Substitutions in a nanobody designed against RusA

The target is the Holliday junction resolvase RusA from Xanthomonadales.

Target sequence: MEGATLVASIHLPLEPVPASRPRVTTYGTYYQKTYTAWMAKAKKLLGAGNLTFHAKTPLFVVVESVSTKARTSKLTYPRYDVDNSAKAVLDIVTKVTGWWHDDDQIILLTSSKRFAAKGEAAHSNVHIYRCD

Starting nanobody, numbered sequentially rather than by an antibody scheme: QVQLQESGGGLVQAGGSLRLSCAASGSISSLKATGWYRQAPGKEREFVAGIFSYGSPVYADSVKGRFTISRDNDTVYLQMNSLKPEDTAVYYCAAALNYALVRESAMDYWGQGTQVTVSS

Modelled complex:
Amino acid sequence: MEGATLVASIHLPLEPVPASRPRVTTYGTYYQKTYTAWMAKAKKLLGAGNLTFHAKTPLFVVVESVSTKARTSKLTYPRYDVDNSAKAVLDIVTKVTGWWHDDDQIILLTSSKRFAAKGEAAHSNVHIYRCD
Amino acid sequence: QVQLQESGGGLVQAGGSLRLSCAASGSISSLKATGWYRQAPGKEREFVAGIFSYGSPVYADSVKGRFTISRDNDTVYLQMNSLKPEDTAVYYCAAALNYALVRESAMDYWGQGTQVTVSS
């Protein structure tokens, strides 16, 4: 990354799940169960590690989503929206683990999706760069 | 619990190659990531390269294209090619119980280090 220094890398060995919008009712706010289950698994895998960044340093973030292709699928790329898969991962980093206070420090976000290669497990990677 | 032993350091001329090894022993099934860090005299320790248990490598920009990290069972290797005098440092192996690399606070176990000296 030109003009930036890699400061953290995170690997989530889970099938990517796109973020879902909450459903708001008179009885409360609800999220889809698939998304909440994914968030719980991701939190357990990442733990409560203390990865905090200096509040005034702008960040570049790269999210890479690698999804399983069904054996019978004729698709050439995963069908979910690539911004929703990035949001799911950023939600974990920002809101679940507490590793940074607010993602407003992210001045550049790159998100990609692809199918796993033969022998490659599904996962997400997050690479966090400090702008110099 | 987990012990890390570095080997393979030494003196080499600029442009040369070295291969570092990090052998892990103990409760190694719990390790999710292994990385190499280096500290030159008078400088902060910095990340060099790392690999997650699924074999996904991560490199610092300063070594990308010159260094290759790989894993074979309980041993992680760092192949260092096209070495430069600025690569001179003590190289430390570190391992993490979580799927995180780069930030030193993410690493749970550290080796004692091996000296790499690159002469011009």
């Amino acid at each position: 990354m030109e003009g930036a220094t890699l400061v953290a890398s995170i690997h989530l060995p889970l099938e990517p799940v796109p973020a879902s919008r909450p459903r708001v009712t008179t009885y409360g706010t609800y999220y889809q169960k698939t998304y909440t289950a994914w968030m719980a698994k991701a939190k357990k895998l990442l733990g409560a590690g203390n990865l905090t960044f200096h509040a005034k340093t702008p960040l570049f973030v790269v999210v890479e989503s690698v999804s399983t292709k069904a054996r019978t699928s004729k698709l050439t790329y995963p069908r979910y929206d690539v911004d929703n898969s990035a949001k799911a991962v950023l939600d974990i980093v920002t809101k679940v683990t507490g590793w940074w206070h607010d993602d407003d420090q992210i001045i550049l976000l790159t998100s990609s999706k692809r199918f796993a290669a033969k022998g490659e497990a599904a996962h997400s990677n997050v690479h966090i760069y400090r702008c110099d | 619990q987990v012990q890390l032993q570095e080997s393979g350091g030494g003196l080499v001329q600029a442009g040369g190659s070295l291969r570092l090894s990090c052998a892990a022993s103990g409760s190694i099934s719990s390790l999710k990531a292994t990385g190499w860090y280096r500290q030159a005299p008078g400088k902060e320790r910095e990340f060099v390269a790392g690999i997650f248990s699924y074999g996904s490598p991560v490199y610092a920009d300063s070594v990308k294209g010159r260094f290759t990290i790989s894993r074979d069972n309980d041993t992680v290797y760092l192949q260092m090619n096209s070495l430069k005098p600025e690569d001179t440092a003590v190289y430390y192996c570190a391992a993490a119980l979580n799927y995180a690399l780069v930030r030193e606070s993410a690493m749970d176990y550290w080796g004692q280090g091996t000296q790499v000296t690159v002469s011009s």

All structures and binding changes described here are computational predictions, not experimental observations.

The p.Pro57Thr mutant is predicted to underperform the starting design. Neither residue at this CDR2 position steadily contacts the target. Binder Arg103 loses a backbone hydrogen bond to target Val7, suggesting an indirect effect.

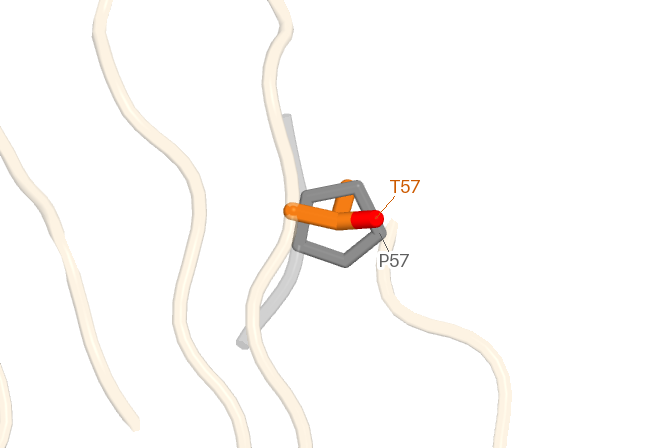
The p.Pro57Thr site, with the old side chain gray and the new one orange; target residues, blue in close-ups, are too distant to appear. Dashes in these pictures mark polar contacts in a single prediction; only those that persist from model to model count as bonds in the text.

The binder bearing p.Lys32Arg is expected to bind far worse than the starting design. Lys32 in CDR1 has no stable target contact and the arginine cannot be placed reliably, so the loss is unexplained.

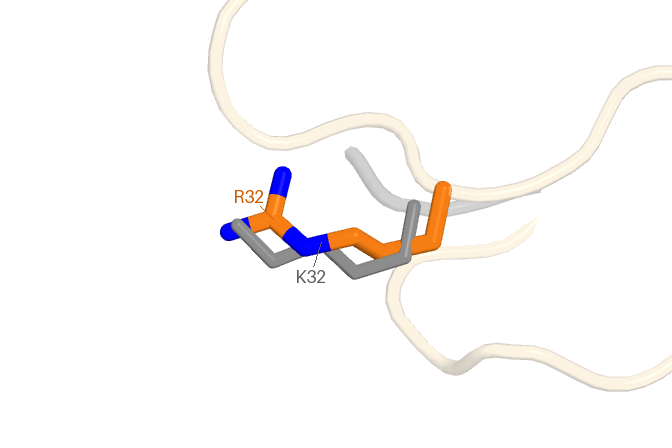
The p.Lys32Arg site, with no target residue nearby.

For p.Ser56Glu/p.Asn98Gly/p.Ala100Val/p.Arg103Leu, the prediction is a large affinity gain. In CDR2, Glu56 hydrogen-bonds to target Asn125, which serine only grazed, despite the like charge of target Glu64 nearby. In CDR3, Val100 and Leu103 both pack against target Trp99, replacing alanine's marginal contacts and arginine's contacts with target Leu51, Thr52 and Phe53. Beside Gly98, binder Tyr99 gains a backbone hydrogen bond to target Leu45. Nonpolar packing and new hydrogen bonds may both contribute, but no substitution is isolated. All four are carried forward.

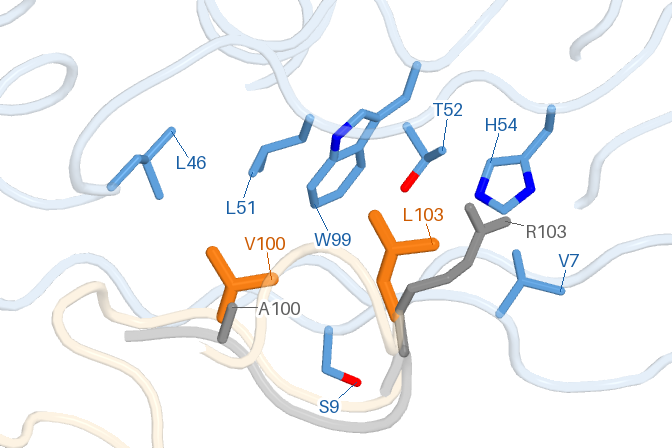
The p.Arg103Leu and p.Ala100Val substitutions near target Val7, Leu51, Thr52 and Trp99.

Predicted affinity increases with p.Tyr54Thr, relative to the best design so far. Tyrosine merely rests against target His11, whereas threonine also hydrogen-bonds to it and contacts target Pro13. The smaller CDR2 residue may also make room for binder Glu56, which now meets the same histidine. Thr54 is retained.

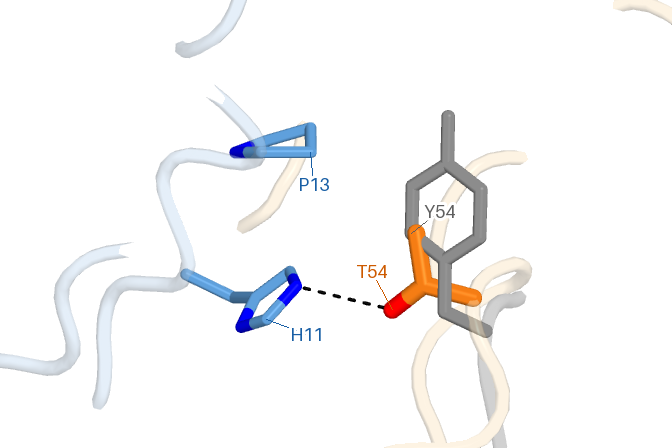
The p.Tyr54Thr substitution beside target His11 and Pro13.

The p.Ser53Val mutant is essentially no different from the best design so far in modelled binding. Neither residue at this CDR2 position engages the target, and serine stays.

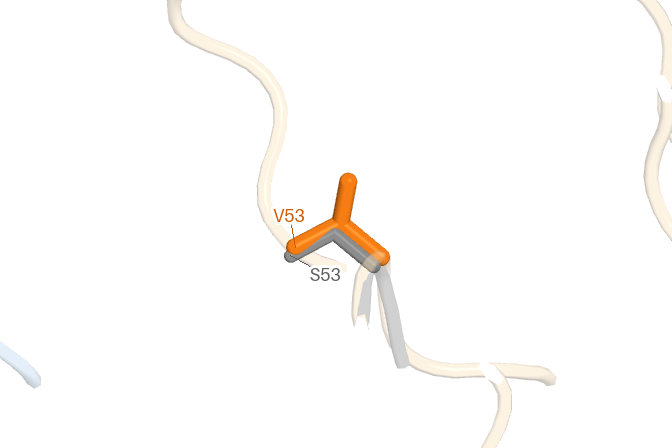
The p.Ser53Val site, with no target residue in range.

The predicted effect of p.Ala96Gly/p.Leu103Pro/p.Ala106Arg in CDR3 is weaker binding, and the mutant is discarded. Proline lacks an amide hydrogen, and it loses both leucine's backbone hydrogen bond to target Val7 and its packing against target Leu51 and Trp99. Together these losses plausibly outweigh a new hydrogen bond from Arg106 to the backbone of target Leu46. Gly96 makes no steady contact.

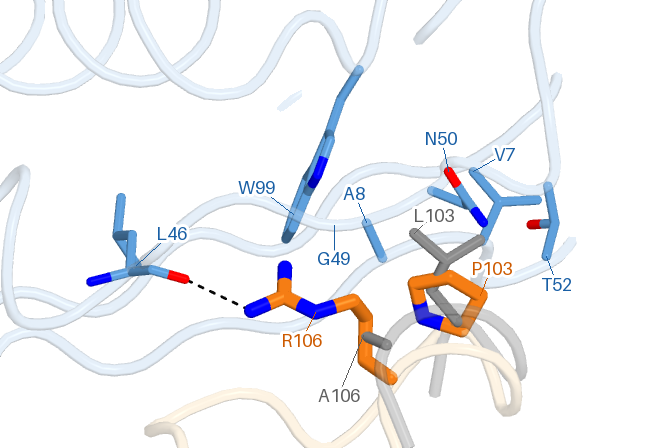
The p.Leu103Pro and p.Ala106Arg substitutions near target Val7, Ala8, Leu46 and Trp99.

With p.Ile28Thr, the binder is computed to perform like the best design so far. This CDR1 position has no lasting target contact either way, and the substitution is not kept.

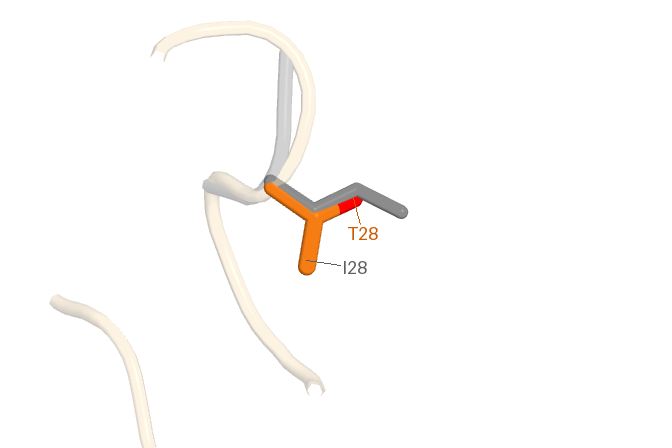
The p.Ile28Thr site, away from the target.

The binder bearing p.Ala96Gly alone is expected to bind about as well as the best design so far, and is not adopted. Neither residue holds a target contact, so the earlier triple mutant probably suffered from its other substitutions.

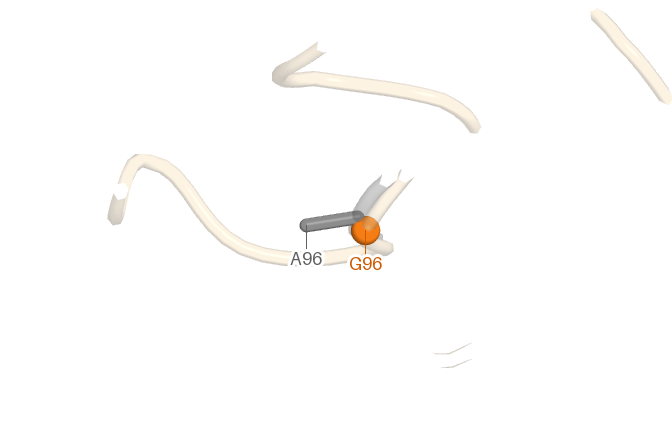
The p.Ala96Gly site, with no target residue close enough to draw.

For p.Val58Ile/p.Val100Glu/p.Leu101Phe, the prediction is an affinity loss, and none is kept. Ile58 only brushes target Ser9, where valine packed, while Phe101 preserves the backbone hydrogen bond to that serine. Glu100 adds hydrogen bonds to the backbone of target Gly47 and Gly49, but desolvating a carboxylate beside target Leu46 and Trp99 may cost more than these return.

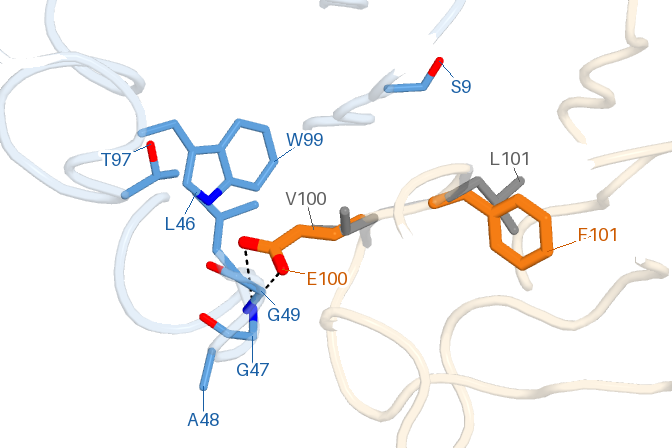
The p.Val100Glu and p.Leu101Phe substitutions near target Ser9, Leu46, Gly47, Gly49 and Trp99.

Predicted affinity falls sharply with p.Val102Met, so valine stays. Both residues lie against target strand residues Leu6, Val7 and Ala8, while binder Leu103 shifts from target Leu51 to Ala8. These contacts hardly explain so large a loss, although compact, β-branched valine may fit alongside a strand better than flexible methionine.

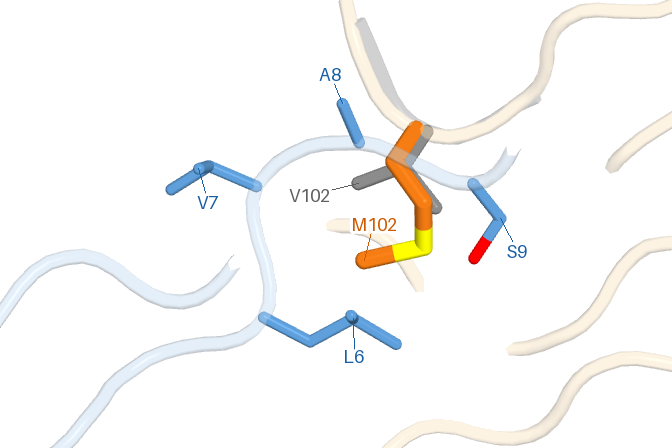
The p.Val102Met substitution against target Leu6 to Ser9.

The p.Phe52Tyr/p.Tyr99Leu/p.Leu103Arg mutant is modelled as a weaker binder than the best design so far and is dropped. Tyr52 adds hydrogen bonds to target Ser9 and Ile10, and Leu99 keeps tyrosine's partners. Arg103 reaches more target residues than leucine but loses the backbone hydrogen bond to target Val7. The smaller surface of Leu99 or the charge of Arg103 could be responsible.

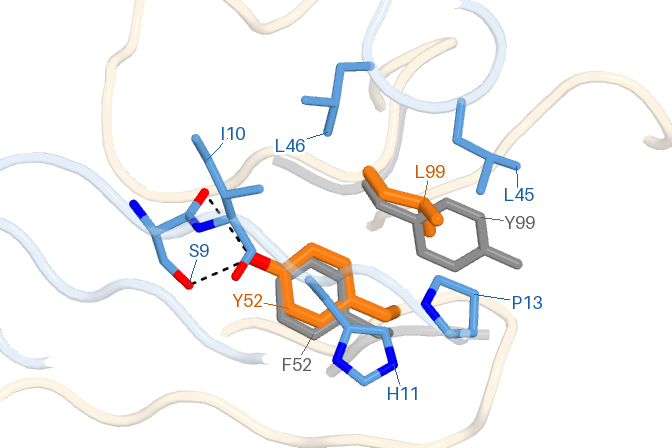
The p.Tyr99Leu and p.Phe52Tyr substitutions near target Ser9, Ile10, His11, Pro13 and Leu45.

The expected effect of p.Tyr99Phe is neither stronger nor weaker binding. Phenylalanine preserves the backbone hydrogen bonds and the packing against target His11, Pro13 and Leu45, suggesting that the hydroxyl is dispensable. The substitution is not adopted.

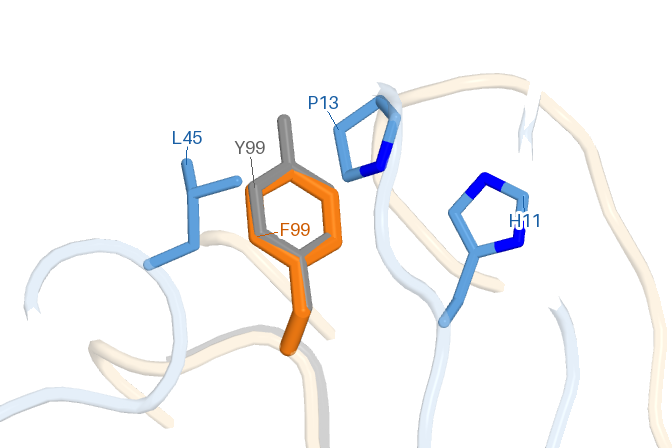
The p.Tyr99Phe substitution beside target His11, Pro13 and Leu45.

With p.Phe52His, the binder is predicted to perform like the best design so far. Either ring lies against target His11, so this CDR2 position seems to tolerate a more polar ring. Phenylalanine remains.

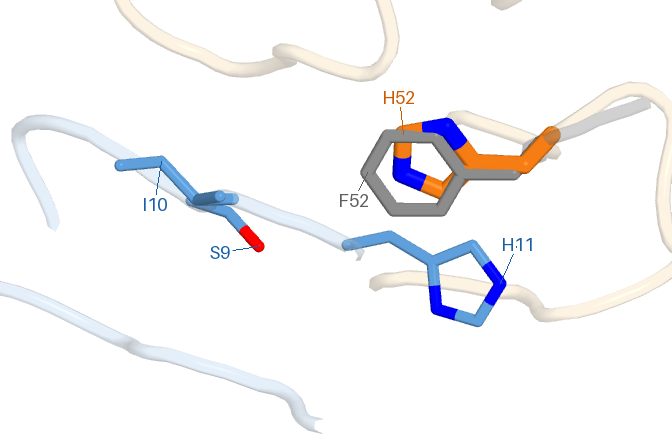
The p.Phe52His substitution beside target Ser9, Ile10 and His11.

The binder bearing p.Thr54Tyr/p.Glu56Ser/p.Val100Ala is expected to bind far worse than the best design so far, and these reversions are rejected. Tyr54 loses the hydrogen bond to target His11, and Ser56 lets go of target His11 and Asn125. Ala100 still contacts target Trp99, which points to the CDR2 pair as the likelier cause.

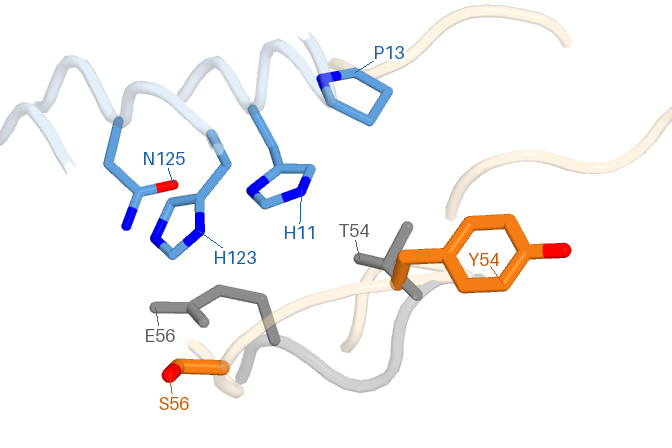
The p.Glu56Ser and p.Thr54Tyr substitutions near target His11, Pro13, His123 and Asn125.

For p.Thr54His/p.Gly98Trp/p.Val102Leu, the prediction is a large affinity loss, and none is retained. His54 still hydrogen-bonds to target His11, Trp98 covers target Leu45 to Gly47, which glycine only skimmed, and Leu102 extends to target Ser9. However, binder Glu56 leaves target His11, and binder Asp61 and Leu103 lose hydrogen bonds to target Met1 and Val7, respectively. The added bulk may unseat the surrounding interface.

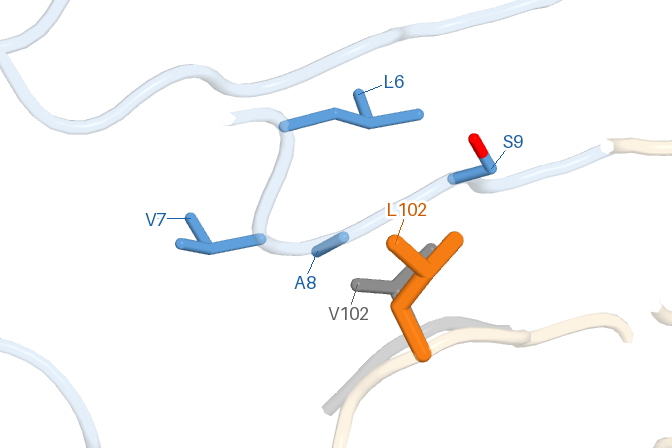
The p.Val102Leu substitution against target Leu6 to Ser9.

Computed affinity is maintained with p.Val100Ile. Isoleucine keeps the contact with target Trp99 and adds target Leu46 without evident benefit, so valine stays.

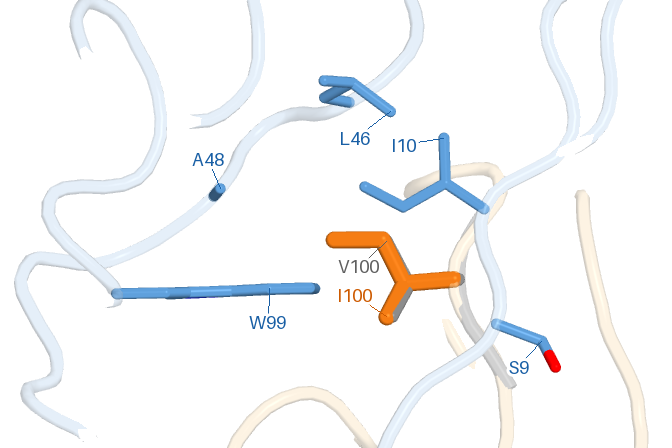
The p.Val100Ile substitution near target Leu46 and Trp99.

The p.Phe52Arg/p.Ser105Pro/p.Ala106Thr mutant is modelled as a much weaker binder than the best design so far and is set aside. Arg52 gains hydrogen bonds to target Ser9, but binder Thr54 loses its hold on target His11 and Pro13. Positions 105 and 106 had only glancing contacts with target Leu51 to lose. Arginine may disturb CDR2, although proline could also distort CDR3.

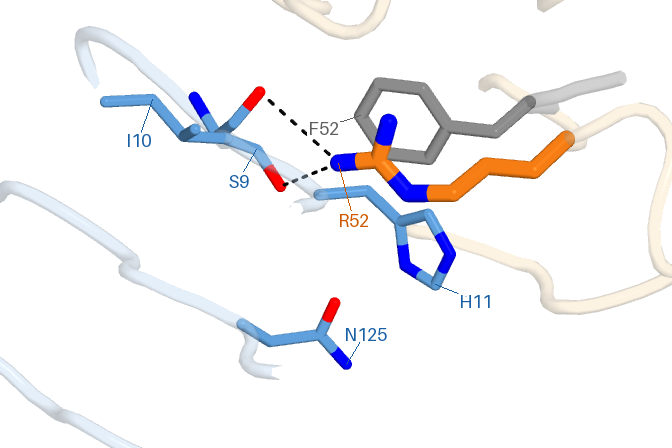
The p.Phe52Arg substitution near target Ser9, Ile10, His11 and Asn125.

The predicted effect of p.Ala96Gly/p.Tyr99Trp/p.Ala106Arg is stronger binding, and all three are kept. Binder Trp99 presents a larger ring to target His11, Pro13 and Leu45, and Arg106 hydrogen-bonds to the backbone of target Leu46, which alanine did not reach. The gain comes despite lost backbone hydrogen bonds to target Leu45 and Val7, and binder Leu103 exchanges target Leu51 for Thr52. Since p.Ala96Gly alone is neutral, the tryptophan, the arginine or both probably contribute.

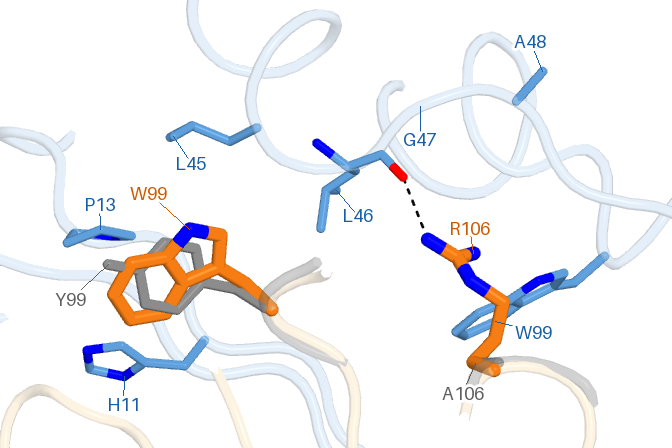
The p.Tyr99Trp and p.Ala106Arg substitutions near target His11, Pro13, Leu45 and Leu46.

This mutant is the best design overall and is predicted to bind far better than the starting nanobody. It carries p.Tyr54Thr/p.Ser56Glu/p.Ala96Gly/p.Asn98Gly/p.Tyr99Trp/p.Ala100Val/p.Arg103Leu/p.Ala106Arg.

Final sequence: QVQLQESGGGLVQAGGSLRLSCAASGSISSLKATGWYRQAPGKEREFVAGIFSTGEPVYADSVKGRFTISRDNDTVYLQMNSLKPEDTAVYYCAAGLGWVLVLESRMDYWGQGTQVTVSS

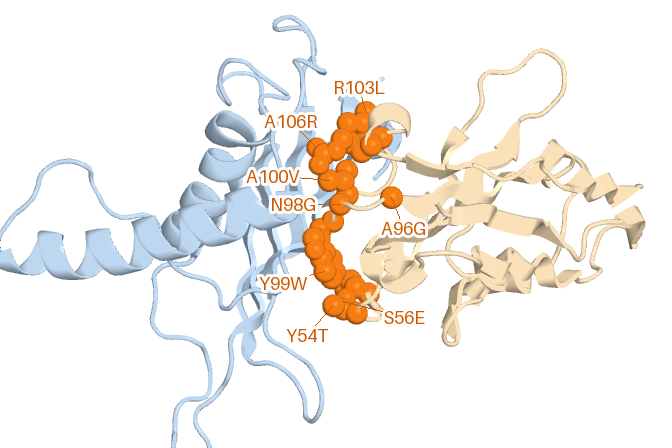
The final complex, with the target pale blue, the binder pale orange and side chains that differ from the start as orange spheres.

Against RusA, the predictions favor a CDR3 that pairs with the target's N-terminal strand, through backbone hydrogen bonds from binder positions 99 and 101 to target His11 and Ser9. Around this pairing, they favor an aromatic residue at 99 against target His11, Pro13 and Leu45, valine at 102 over target Leu6 to Ala8, and aliphatic residues at 100 and 103 against target Trp99. Binder Gly98 and Arg106 belong to the preferred combination, although neither is tested alone. In CDR2, the preference is for a ring at 52 and a small hydrogen-bonding residue at 54, both against target His11, with glutamate at 56 reaching target Asn125.

The predictions disfavor longer side chains at binder position 102, tyrosine at 54 and arginine at 32. On the weaker evidence of combined substitutions, they also disfavor arginine at 52, bulk at 98, a negative charge at 100 and proline at 103. Additional contacts do not in themselves improve predicted binding, particularly when they displace those already made around target His11.